# A nanobody against the strands of a Pseudoalteromonas SH3b domain-containing protein

An aspartate stands out among the largely hydrophobic strand residues at this site on an SH3b domain-containing protein from an unclassified Pseudoalteromonas.

Target sequence: MKRVVALLILLTSHAAISQQLDLGINFVNVDSLNVRELPNSNSKVVGKKIFRQGVDVLEYQGDWAKISFYNEGKVSMKWISASYLVKTRPDNKKNKYELNAIKEQIPRSSNEKAGYFLLYTEVVNGNFITLHERTSSASTGYTKTEFNCNTKQYRVLGYTERHIENIYFDDTPTNWAYSRQGSSKYDLINYVCSTKR

Starting nanobody sequence: QVQLVESGGGLVQAGGSLRLSCAASGSIAGARLMGWYRQAPGKQRELVAAIILGGDTYYADSVKGRFTLSRDNAKNTVYLQMNSLKPEDTAVYYCNVRTDGSYWGQGTQVTVSS

Modelled complex:
């Protein structure tokens, strides 16, 4: 009796294990993917994801994936078609970071003791996209930031404390903001806009 | 790498309460998600409750008002208080923590008898 029950449990556990393997970070494998209010193609479109963008899949319902969706500083649960998701980020050499062998130190206007180092820059549609490291005695973190040198507004595209070669970002950006004088974002923007334009 | 250990499951009569605990072996600071899934026999694993980075807490419709998710950062522990339990709540409950990766506990059985 217990062995027969264990076999039935193993069969259901196999199906659950397959679904569990697909949960977590997945990547969009199409140019544009609608984010919808409900898990059907007739429901309201509330946003979009783009090619190679990461999404955090919370669960599946049929052909639909429920994701964490950040919009205007709020998080909600929304739906995307699962058929356009893949577990491994698709290749696209344009979006792959080319990291420098020598880290550029970002000068700080404050007395903060952590070190800040610019690792990567690119210009996309008139905005800078940067990757920088913050290193203190307690931790090392990496931040992907987008900003405009004319308006001085920025948003955070992602953050991780993992080793840089294993960087996976939540591609849900923060709202646009102005940096506070003396902040690390203020110093990042000033350094990049004065030295990389 | 984070290891998760669930506890607090067991057998309880309908209308009763249980408190599940999920102790993490490492730092859960900065986790994108901390929460509980459950899986009943013959059914798919479903999200029950989750604390999402940014302070929002999600509850499945079937448990709203009955279950409460909380955390104790000093103990690296996530709790699920389950009140007014129903036979439909019978499942294996799994803790899930998502940082740079996704980590799962071994599961704890909850059985609600009528």
């Amino acid at each position: 009796m217990k062995r027969v029950v264990a076999l039935l449990i193993l069969l259901t556990s196999h199906a659950a294990i397959s679904q569990q393997l697909d949960l977590g970070i997945n990547f969009v494998n199409v140019d544009s993917l609608n984010v919808r209010e409900l898990p059907n193609s007739n429901s309201k479109v509330v946003g979009k994801k783009i090619f190679r963008q990461g999404v955090d899949v919370l669960e599946y319902q049929g052909d639909w994936a429920k994701i964490s969706f950040y919009n205007e500083g709020k998080v909600s649960m929304k739906w995307i078609s699962a058929s356009y998701l893949v577990k491994t980020r698709p290749d696209n050499k344009k979006n792959k970071y080319e990291l420098n062998a020598i880290k550029e130190q970002i000068p700080r206007s404050s007395n903060e003791k952590a070190g800040y180092f610019l690792l990567y820059t690119e210009v996309v549609n008139g905005n800078f996209i940067t990757l920088h490291e913050r290193t203190s005695s307690a931790s090392t973190g990496y931040t992907k930031t987008e900003f405009n040198c004319n308006t001085k507004q920025y948003r955070v595209l992602g953050y991780t404390e993992r080793h840089i070669e294993n960087i996976y970002f939540d591609d849900t950006p923060t709202n646009w903001a102005y940096s506070r004088q003396g902040s690390s974002k203020y110093d990042l923007i000033n350094y990049v806009c004065s030295t990389k334009r | 790498q984070v290891q998760l250990v669930e506890s607090g499951g067991g057998l309880v009569q309908a209308g009763g309460s249980l408190r599940l605990s999920c102790a993490a072996s490492g730092s859960i600071a900065g986790a994108r998600l901390m929460g509980w899934y459950r899986q009943a026999p013959g059914k798919q694993r479903e999200l029950v409750a989750a604390i999402i980075l940014g302070g929002d807490t999600y509850y499945a419709d079937s448990v709203k008002g009955r279950f409460t998710l909380s955390r104790d950062n000093a103990k690296n522990t996530v709790y699920l208080q389950m009140n007014s339990l129903k036979p439909e709540d019978t499942a294996v409950y799994y803790c899930n923590v998502r940082t740079d990766g996704s980590y799962w506990g071994q599961g704890t059985q909850v059985t609600v008898s009528s």

Numbering is sequential along each chain and follows no antibody scheme. All structures and binding changes described here are computational predictions rather than experimental observations.

In the starting design the aspartate, target D56, forms salt bridges with binder R32 in CDR1 and R98 in CDR3. CDR2 meets target K66, Y70, V75 and M77, while binder L33 and framework residues Y37, L47 and W104 together cover target L23 and L58. Each mutant is made from the running best, initially this design, and its substitutions are carried forward only if predicted binding improves.

## The CDR2 and CDR3 contacts

I52V+L53V shortens neighboring CDR2 side chains. I52 rests against target V75 and M77, and the backbone of L53 hydrogen-bonds to target Y70. Predicted affinity falls. The mutant cannot be placed reliably on the target, so lost hydrophobic contact is only a possible explanation, and neither substitution can be singled out.

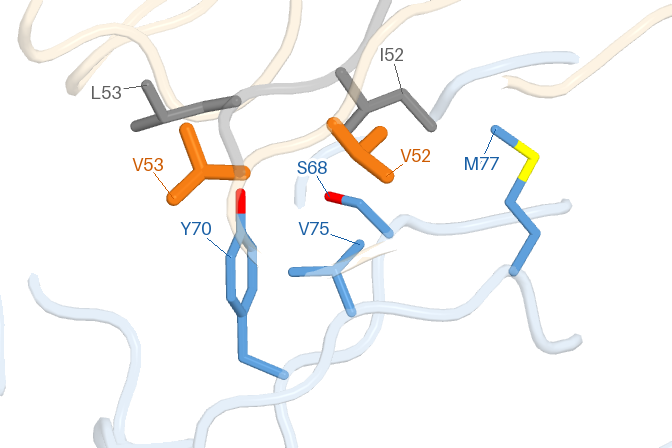
I52V+L53V near target S68, Y70, V75 and M77, with old side chains in gray, new ones in orange and target residues in blue. Here and below, any dashes link polar atoms that lie close in one sampled model; the text counts only contacts that most of the models share.

R98N replaces the CDR3 arginine that pairs with target D56 and hydrogen-bonds to the backbone of target V57. Computed binding is essentially unchanged, and the starting design remains the running best. In a shifted pose, N98 hydrogen-bonds to target D56 and lies against I25. Binder R45, I52 and S102 gain contacts with target L23, S68 and I25, respectively, while binder Y58 loses its bond to target K66. These gains and losses may roughly cancel.

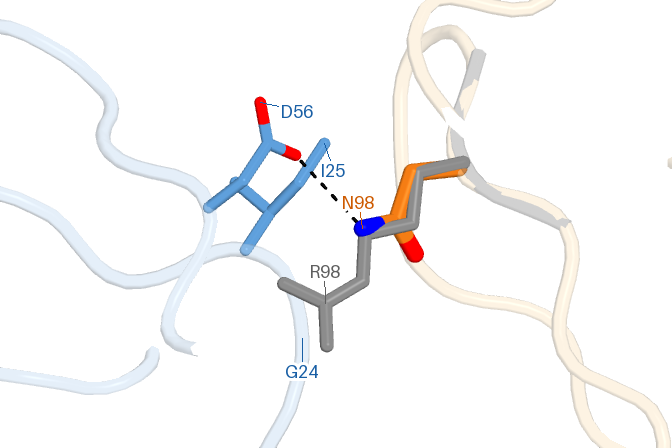
R98N beside target G24, I25 and D56, with the old binder overlaid on the new pose.

S102T adds a methyl group to a CDR3 residue with no consistent target contact. Predicted affinity rises, making this mutant the running best. T102 only grazes target G24, the pose moves, and binder L47 loses its packing against target L58. The contacts do not explain the gain, although a branched side chain may steady the loop.

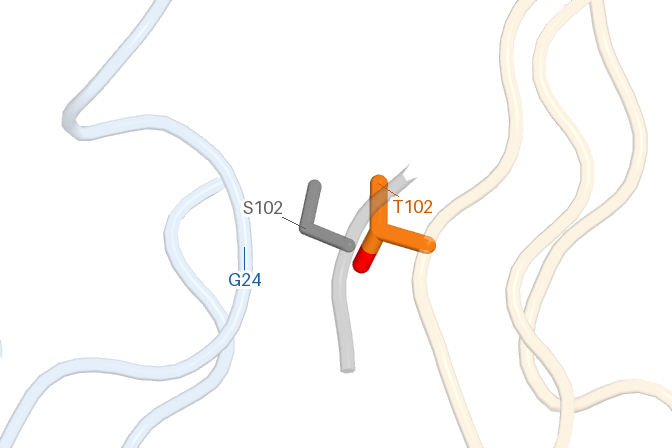
S102T next to target G24.

## CDR1 and the neighboring CDR2 turn

A29D introduces a negative charge at a CDR1 position that makes no lasting contact with the target. The mutant is a poorer predicted binder. D29 finds no partner either, though the binder shifts so that its L47 meets target M77 and its R98 meets target L58. The cost may be indirect, perhaps through loop shape.

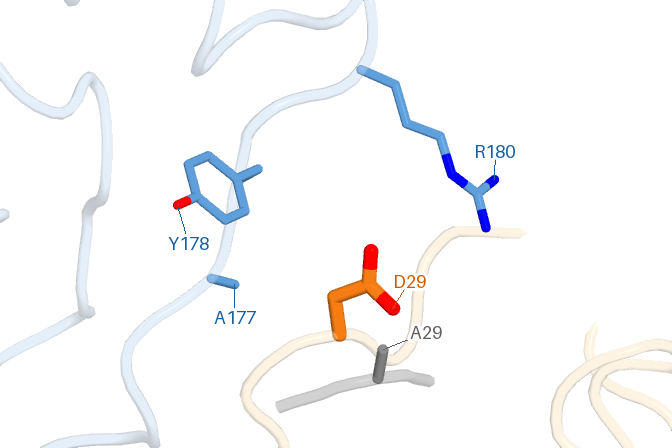
A29D with target A177, Y178 and R180, the old binder superimposed on the new pose.

R32M+G54F alters CDR1 and CDR2. In the running best, R32 forms a salt bridge with target D56 and both packs against and hydrogen-bonds to target Y168, while binder G54 brushes target V75. Computed binding goes down. In the altered pose, F54 lies against target Y70 and makes a backbone hydrogen bond with V75, but M32 offers target D56 only nonpolar contact. The lost charge pairing plausibly outweighs the new contacts, though the two effects are not separated.

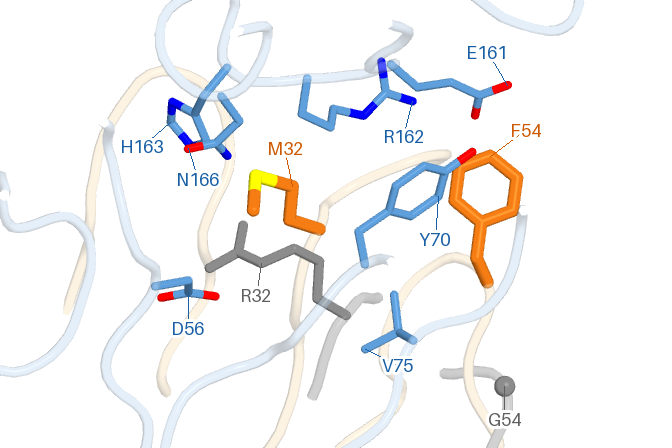
R32M+G54F with target residues including D56, Y70 and V75.

## The CDR3 tip and the CDR2 flank

T99A+D100W changes two CDR3 residues, neither in steady contact with the target. The pair is predicted to destabilize the complex. The pose shifts, with W100 lying against target K152, I189, N190 and C193, and A99 just reaching target S194. Packing outside the main site may come at the expense of the original fit.

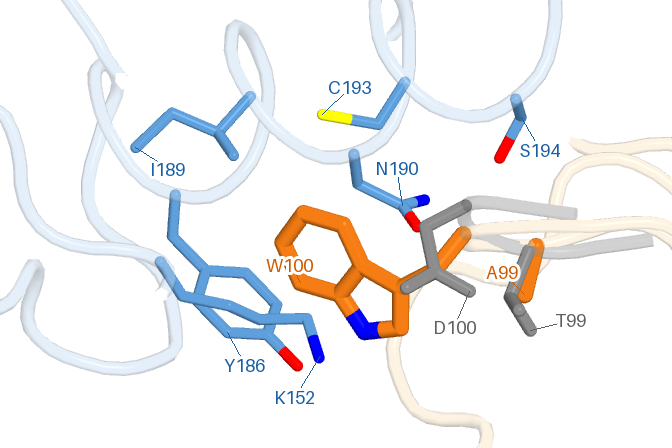
T99A+D100W near target K152, I189, N190, C193 and S194, with the old binder overlaid on the new pose.

Y58F+G101Q removes the hydroxyl from CDR2 residue Y58, which hydrogen-bonds to target K66 and contacts M77, and adds a side chain at CDR3 residue G101, which has no regular partner. Predicted affinity decreases. F58 keeps the M77 contact but loses the hydrogen bond, and Q101 skims target R162. The binder moves, adding packing through its L33, L47 and R98, which apparently fails to offset the missing hydroxyl, the loss of glycine flexibility, or both.

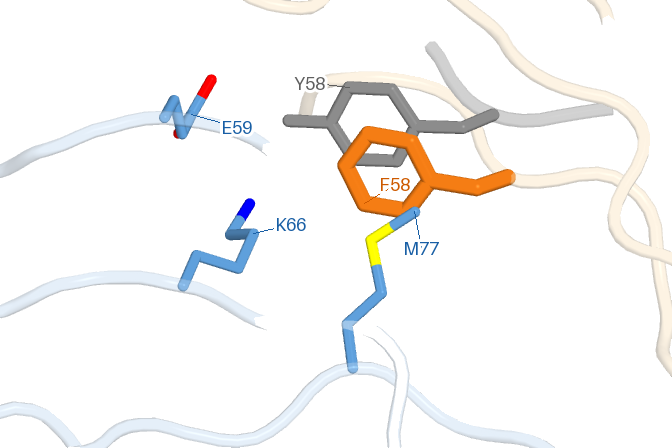
Y58F beside target E59, K66 and M77.

G101K alone places a lysine at the same unengaged CDR3 position. Computed binding goes down. K101 makes no persistent contact, although binder L47 gains packing against target L58 and M77, and binder R98 against target L58. Nothing in these contacts accounts for the decline; the loop may favor glycine in this setting.

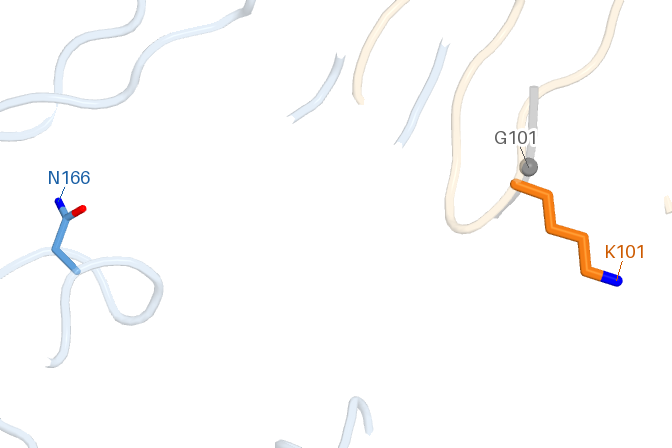
G101K with target N166.

## The CDR3 contact with target D56, together with CDR2

L53Y+R98L replaces CDR2 residue L53, whose backbone bonds to target Y70, and R98, which engages target D56 and the V57 backbone. Predicted affinity falls sharply, and no dependable pose emerges. Leucine can neither pair with nor hydrogen-bond to a carboxylate through its side chain, a likely cause, though the bulkier Y53 may contribute.

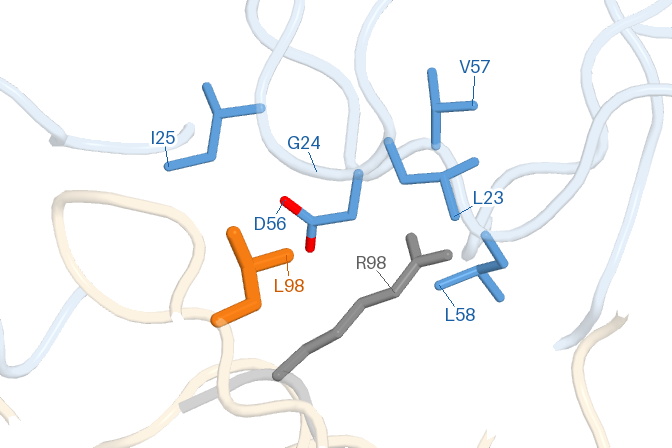
R98L among target L23, G24, I25, D56, V57 and L58.

Y58D+R98I exchanges that same arginine for isoleucine and puts an aspartate in place of the tyrosine that contacts target K66 and M77. This mutant is a far poorer predicted binder, and its placement is uncertain. It probably deprives target D56 of a polar partner and target M77 of an aromatic one, and either loss could matter.

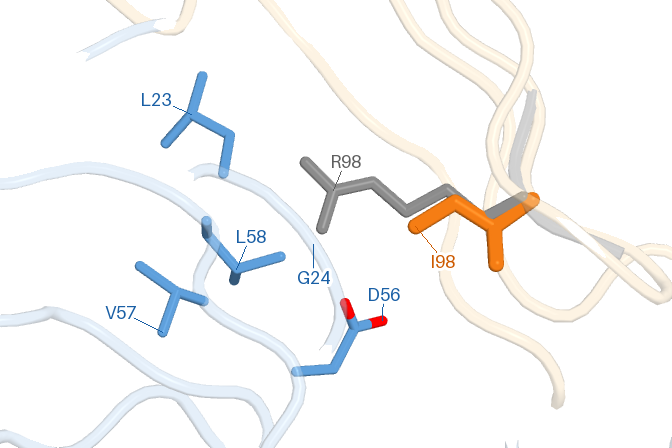
R98I overlaid on the earlier pose, near target L23, G24, D56, V57 and L58.

G55V+R98N combines a valine at CDR2 residue G55, which lightly touches target V75, with asparagine in place of the arginine paired with target D56. Predicted affinity increases, and both substitutions join S102T in the running best. N98 hydrogen-bonds to target D56 and packs against I25, while V55 still only brushes target V75. As the pose shifts, binder R32, L47 and I52 gain packing against target D56, L58 and S68, respectively, and binder Y37 loses its bond to the target L58 backbone. R98N was neutral in the starting design, so the gain may reflect V55 or an interplay among these substitutions and T102.

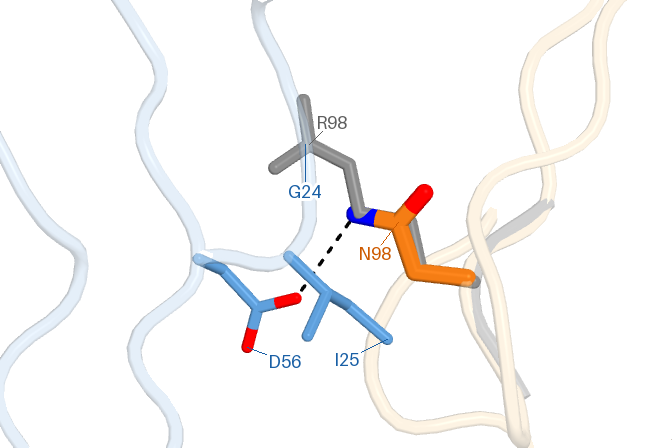
R98N with target G24, I25 and D56, the old binder superimposed on the new pose.

## CDR2 along target Y70, V75 and M77

Y58R replaces a tyrosine that now simply rests against target M77. Computed binding goes down steeply, leaving no well-defined pose. This single substitution suggests that methionine is much better matched by an aromatic ring than by a flexible, charged side chain.

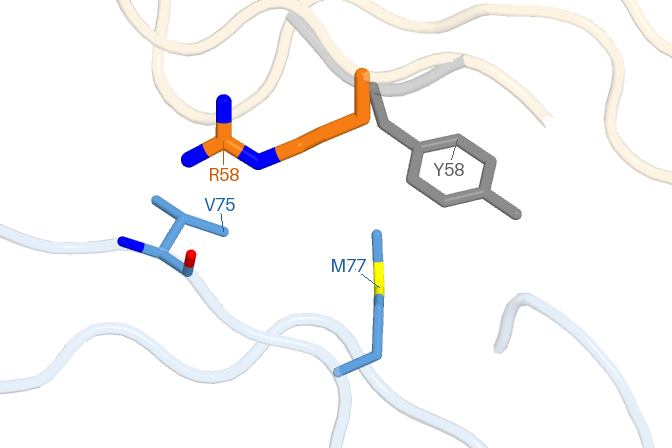
Y58R placed on the earlier pose beside target V75 and M77.

L53P+D56E changes binder L53, now lying against target Y70, and the binder's own D56, which contacts target V75 and hydrogen-bonds to its backbone. The combination is predicted to destabilize the complex severely. No trustworthy arrangement is found. Proline may distort the CDR2 turn, and the longer glutamate may fit poorly beside target V75.

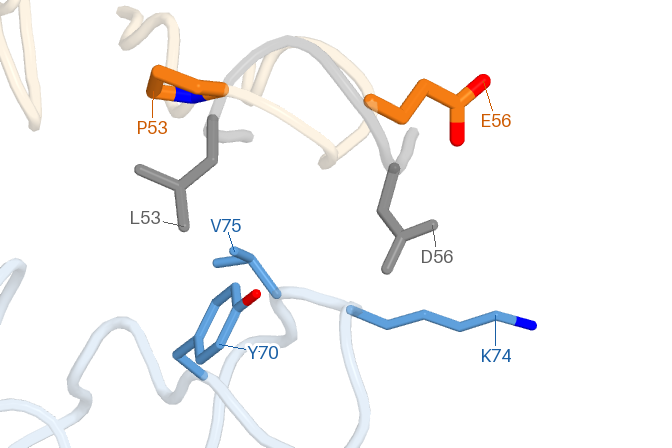
Binder L53P+D56E near target Y70, K74 and V75.

## CDR1 beside target D56

L33G removes a CDR1 side chain that makes only glancing contact with target D56 and L58. Predicted affinity decreases greatly, and the binding geometry becomes uncertain. Such light contacts hardly explain so large a loss, so leucine may also support the loop and position neighboring R32.

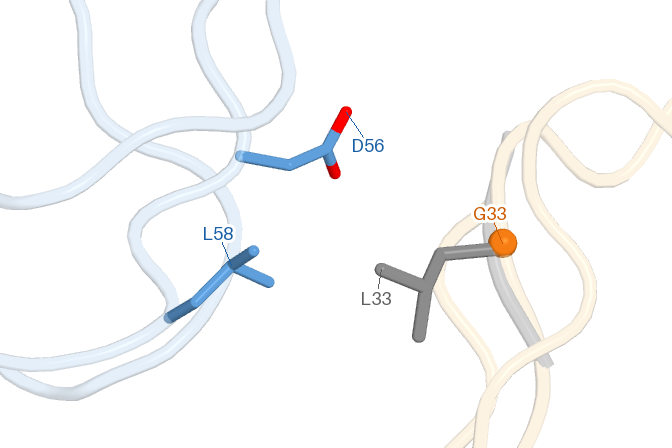
L33G overlaid on the earlier pose with target D56 and L58.

R32F+G101M puts hydrophobic residues into CDR1 and CDR3. R32 packs against target I25 and D56, forms a salt bridge with the latter and hydrogen-bonds to the backbone of target G54; binder G101 grazes target I25. The result is a much poorer predicted binder without a reliable pose. Phenylalanine cannot reproduce the arginine's polar bonds, a shortcoming shared with the earlier methionine, although M101 may add to the loss.

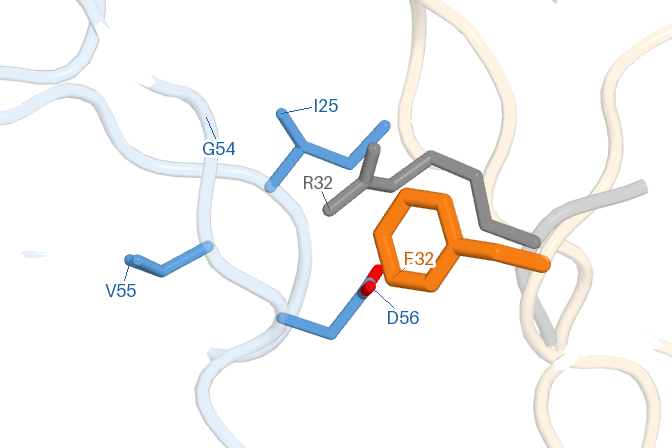
R32F placed on the earlier pose among target I25, G54, V55 and D56.

## The loop edges near target V75 and I25

D56S+G101K replaces the CDR2 aspartate that contacts target V75 and bonds to its backbone, along with the CDR3 glycine that skims target I25. Computed binding goes up, and this mutant becomes the running best. S56 keeps the V75 packing without the hydrogen bond, and K101 only brushes target I25. Binder L33 now packs against target D56, and N98 trades target I25 for G24. Both substitutions make the binder more positive, which may suit a site containing an aspartate. Because G101K alone was unfavorable earlier, either S56 supplies the benefit or the intervening changes make lysine acceptable.

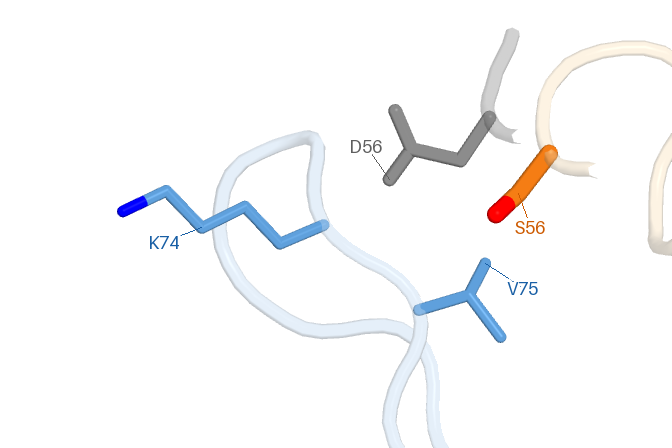
Binder D56S beside target K74 and V75.

G54L+D100P changes binder G54 in CDR2, now without a steady partner, and D100 in CDR3, which lightly touches target I25 and F27. Predicted affinity falls by a wide margin. The new contacts cannot be assigned with confidence, but both substitutions restrict the backbone and may disfavor the bound loop shapes.

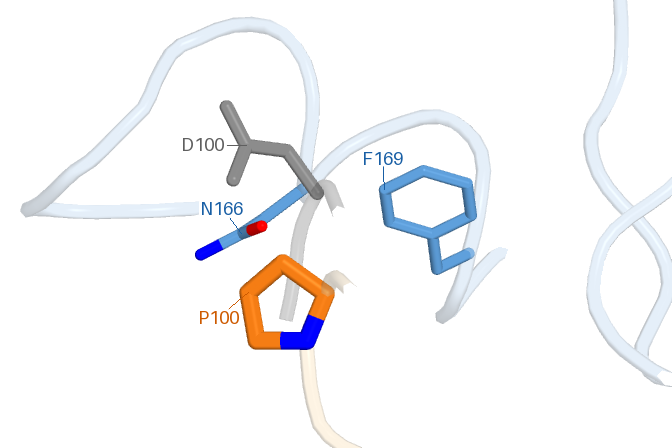
D100P with target N166 and F169.

G30P+T99G stiffens CDR1 at a position with no consistent contact and loosens CDR3 at one that just reaches target I25. Computed binding goes down. P30 remains unengaged and G99 still grazes I25, but the pose moves. Binder R32 loses its packing against target I25, L33 loses that against target D56, and N98 returns from target G24 to I25. Altered loop geometry probably disturbs these neighbors.

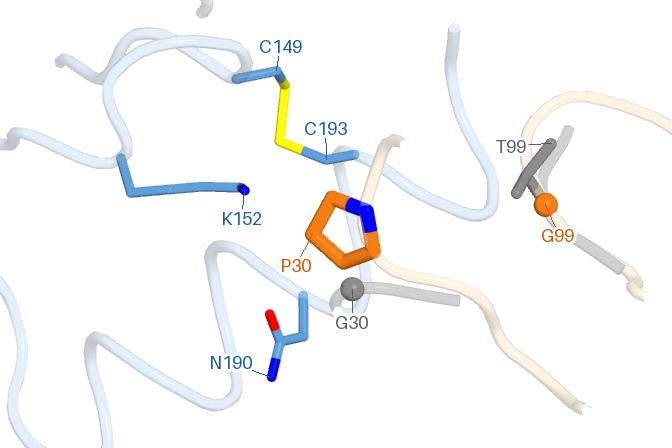
G30P+T99G with target C149, K152, N190 and C193, the old binder overlaid on the new pose.

## The whole interface

The best design overall carries G55V+D56S+R98N+G101K+S102T. It is a far better predicted binder than the start, and its interface is modelled with moderate confidence.

Final sequence: QVQLVESGGGLVQAGGSLRLSCAASGSIAGARLMGWYRQAPGKQRELVAAIILGVSTYYADSVKGRFTLSRDNAKNTVYLQMNSLKPEDTAVYYCNVNTDKTYWGQGTQVTVSS

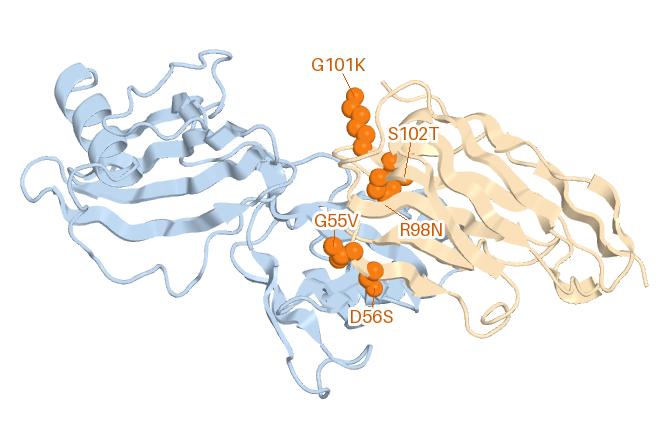
The final complex, with the target in pale blue, the binder in pale orange and side chains that differ from the start as orange spheres.

The predictions favor polar partners around target D56: a salt-bridging arginine at binder position 32 and a hydrogen-bond donor, asparagine or arginine, at 98, with leucine alongside at 33. Every mutant with a hydrophobic residue at 32 or 98 loses predicted affinity, although each also carries another substitution. Threonine is preferred to serine at 102, where it ultimately lies against target G24 and bonds to the I25 backbone.

Around this polar center, the favored contacts are mostly hydrophobic. Binder Y37 and L47 cover target L23 and L58, while binder I52, L53 and aromatic Y58 meet target S68, Y70, V75 and M77, with the small S56 also against V75. Binder V55, S56 and K101 are supported only in combination.

The predictions argue against a charged residue at binder position 58 and glycine at 33. On the weaker evidence of paired substitutions, they also disfavor shorter side chains at 52 and 53, bulky residues at 54 or 100, and new prolines in the loops.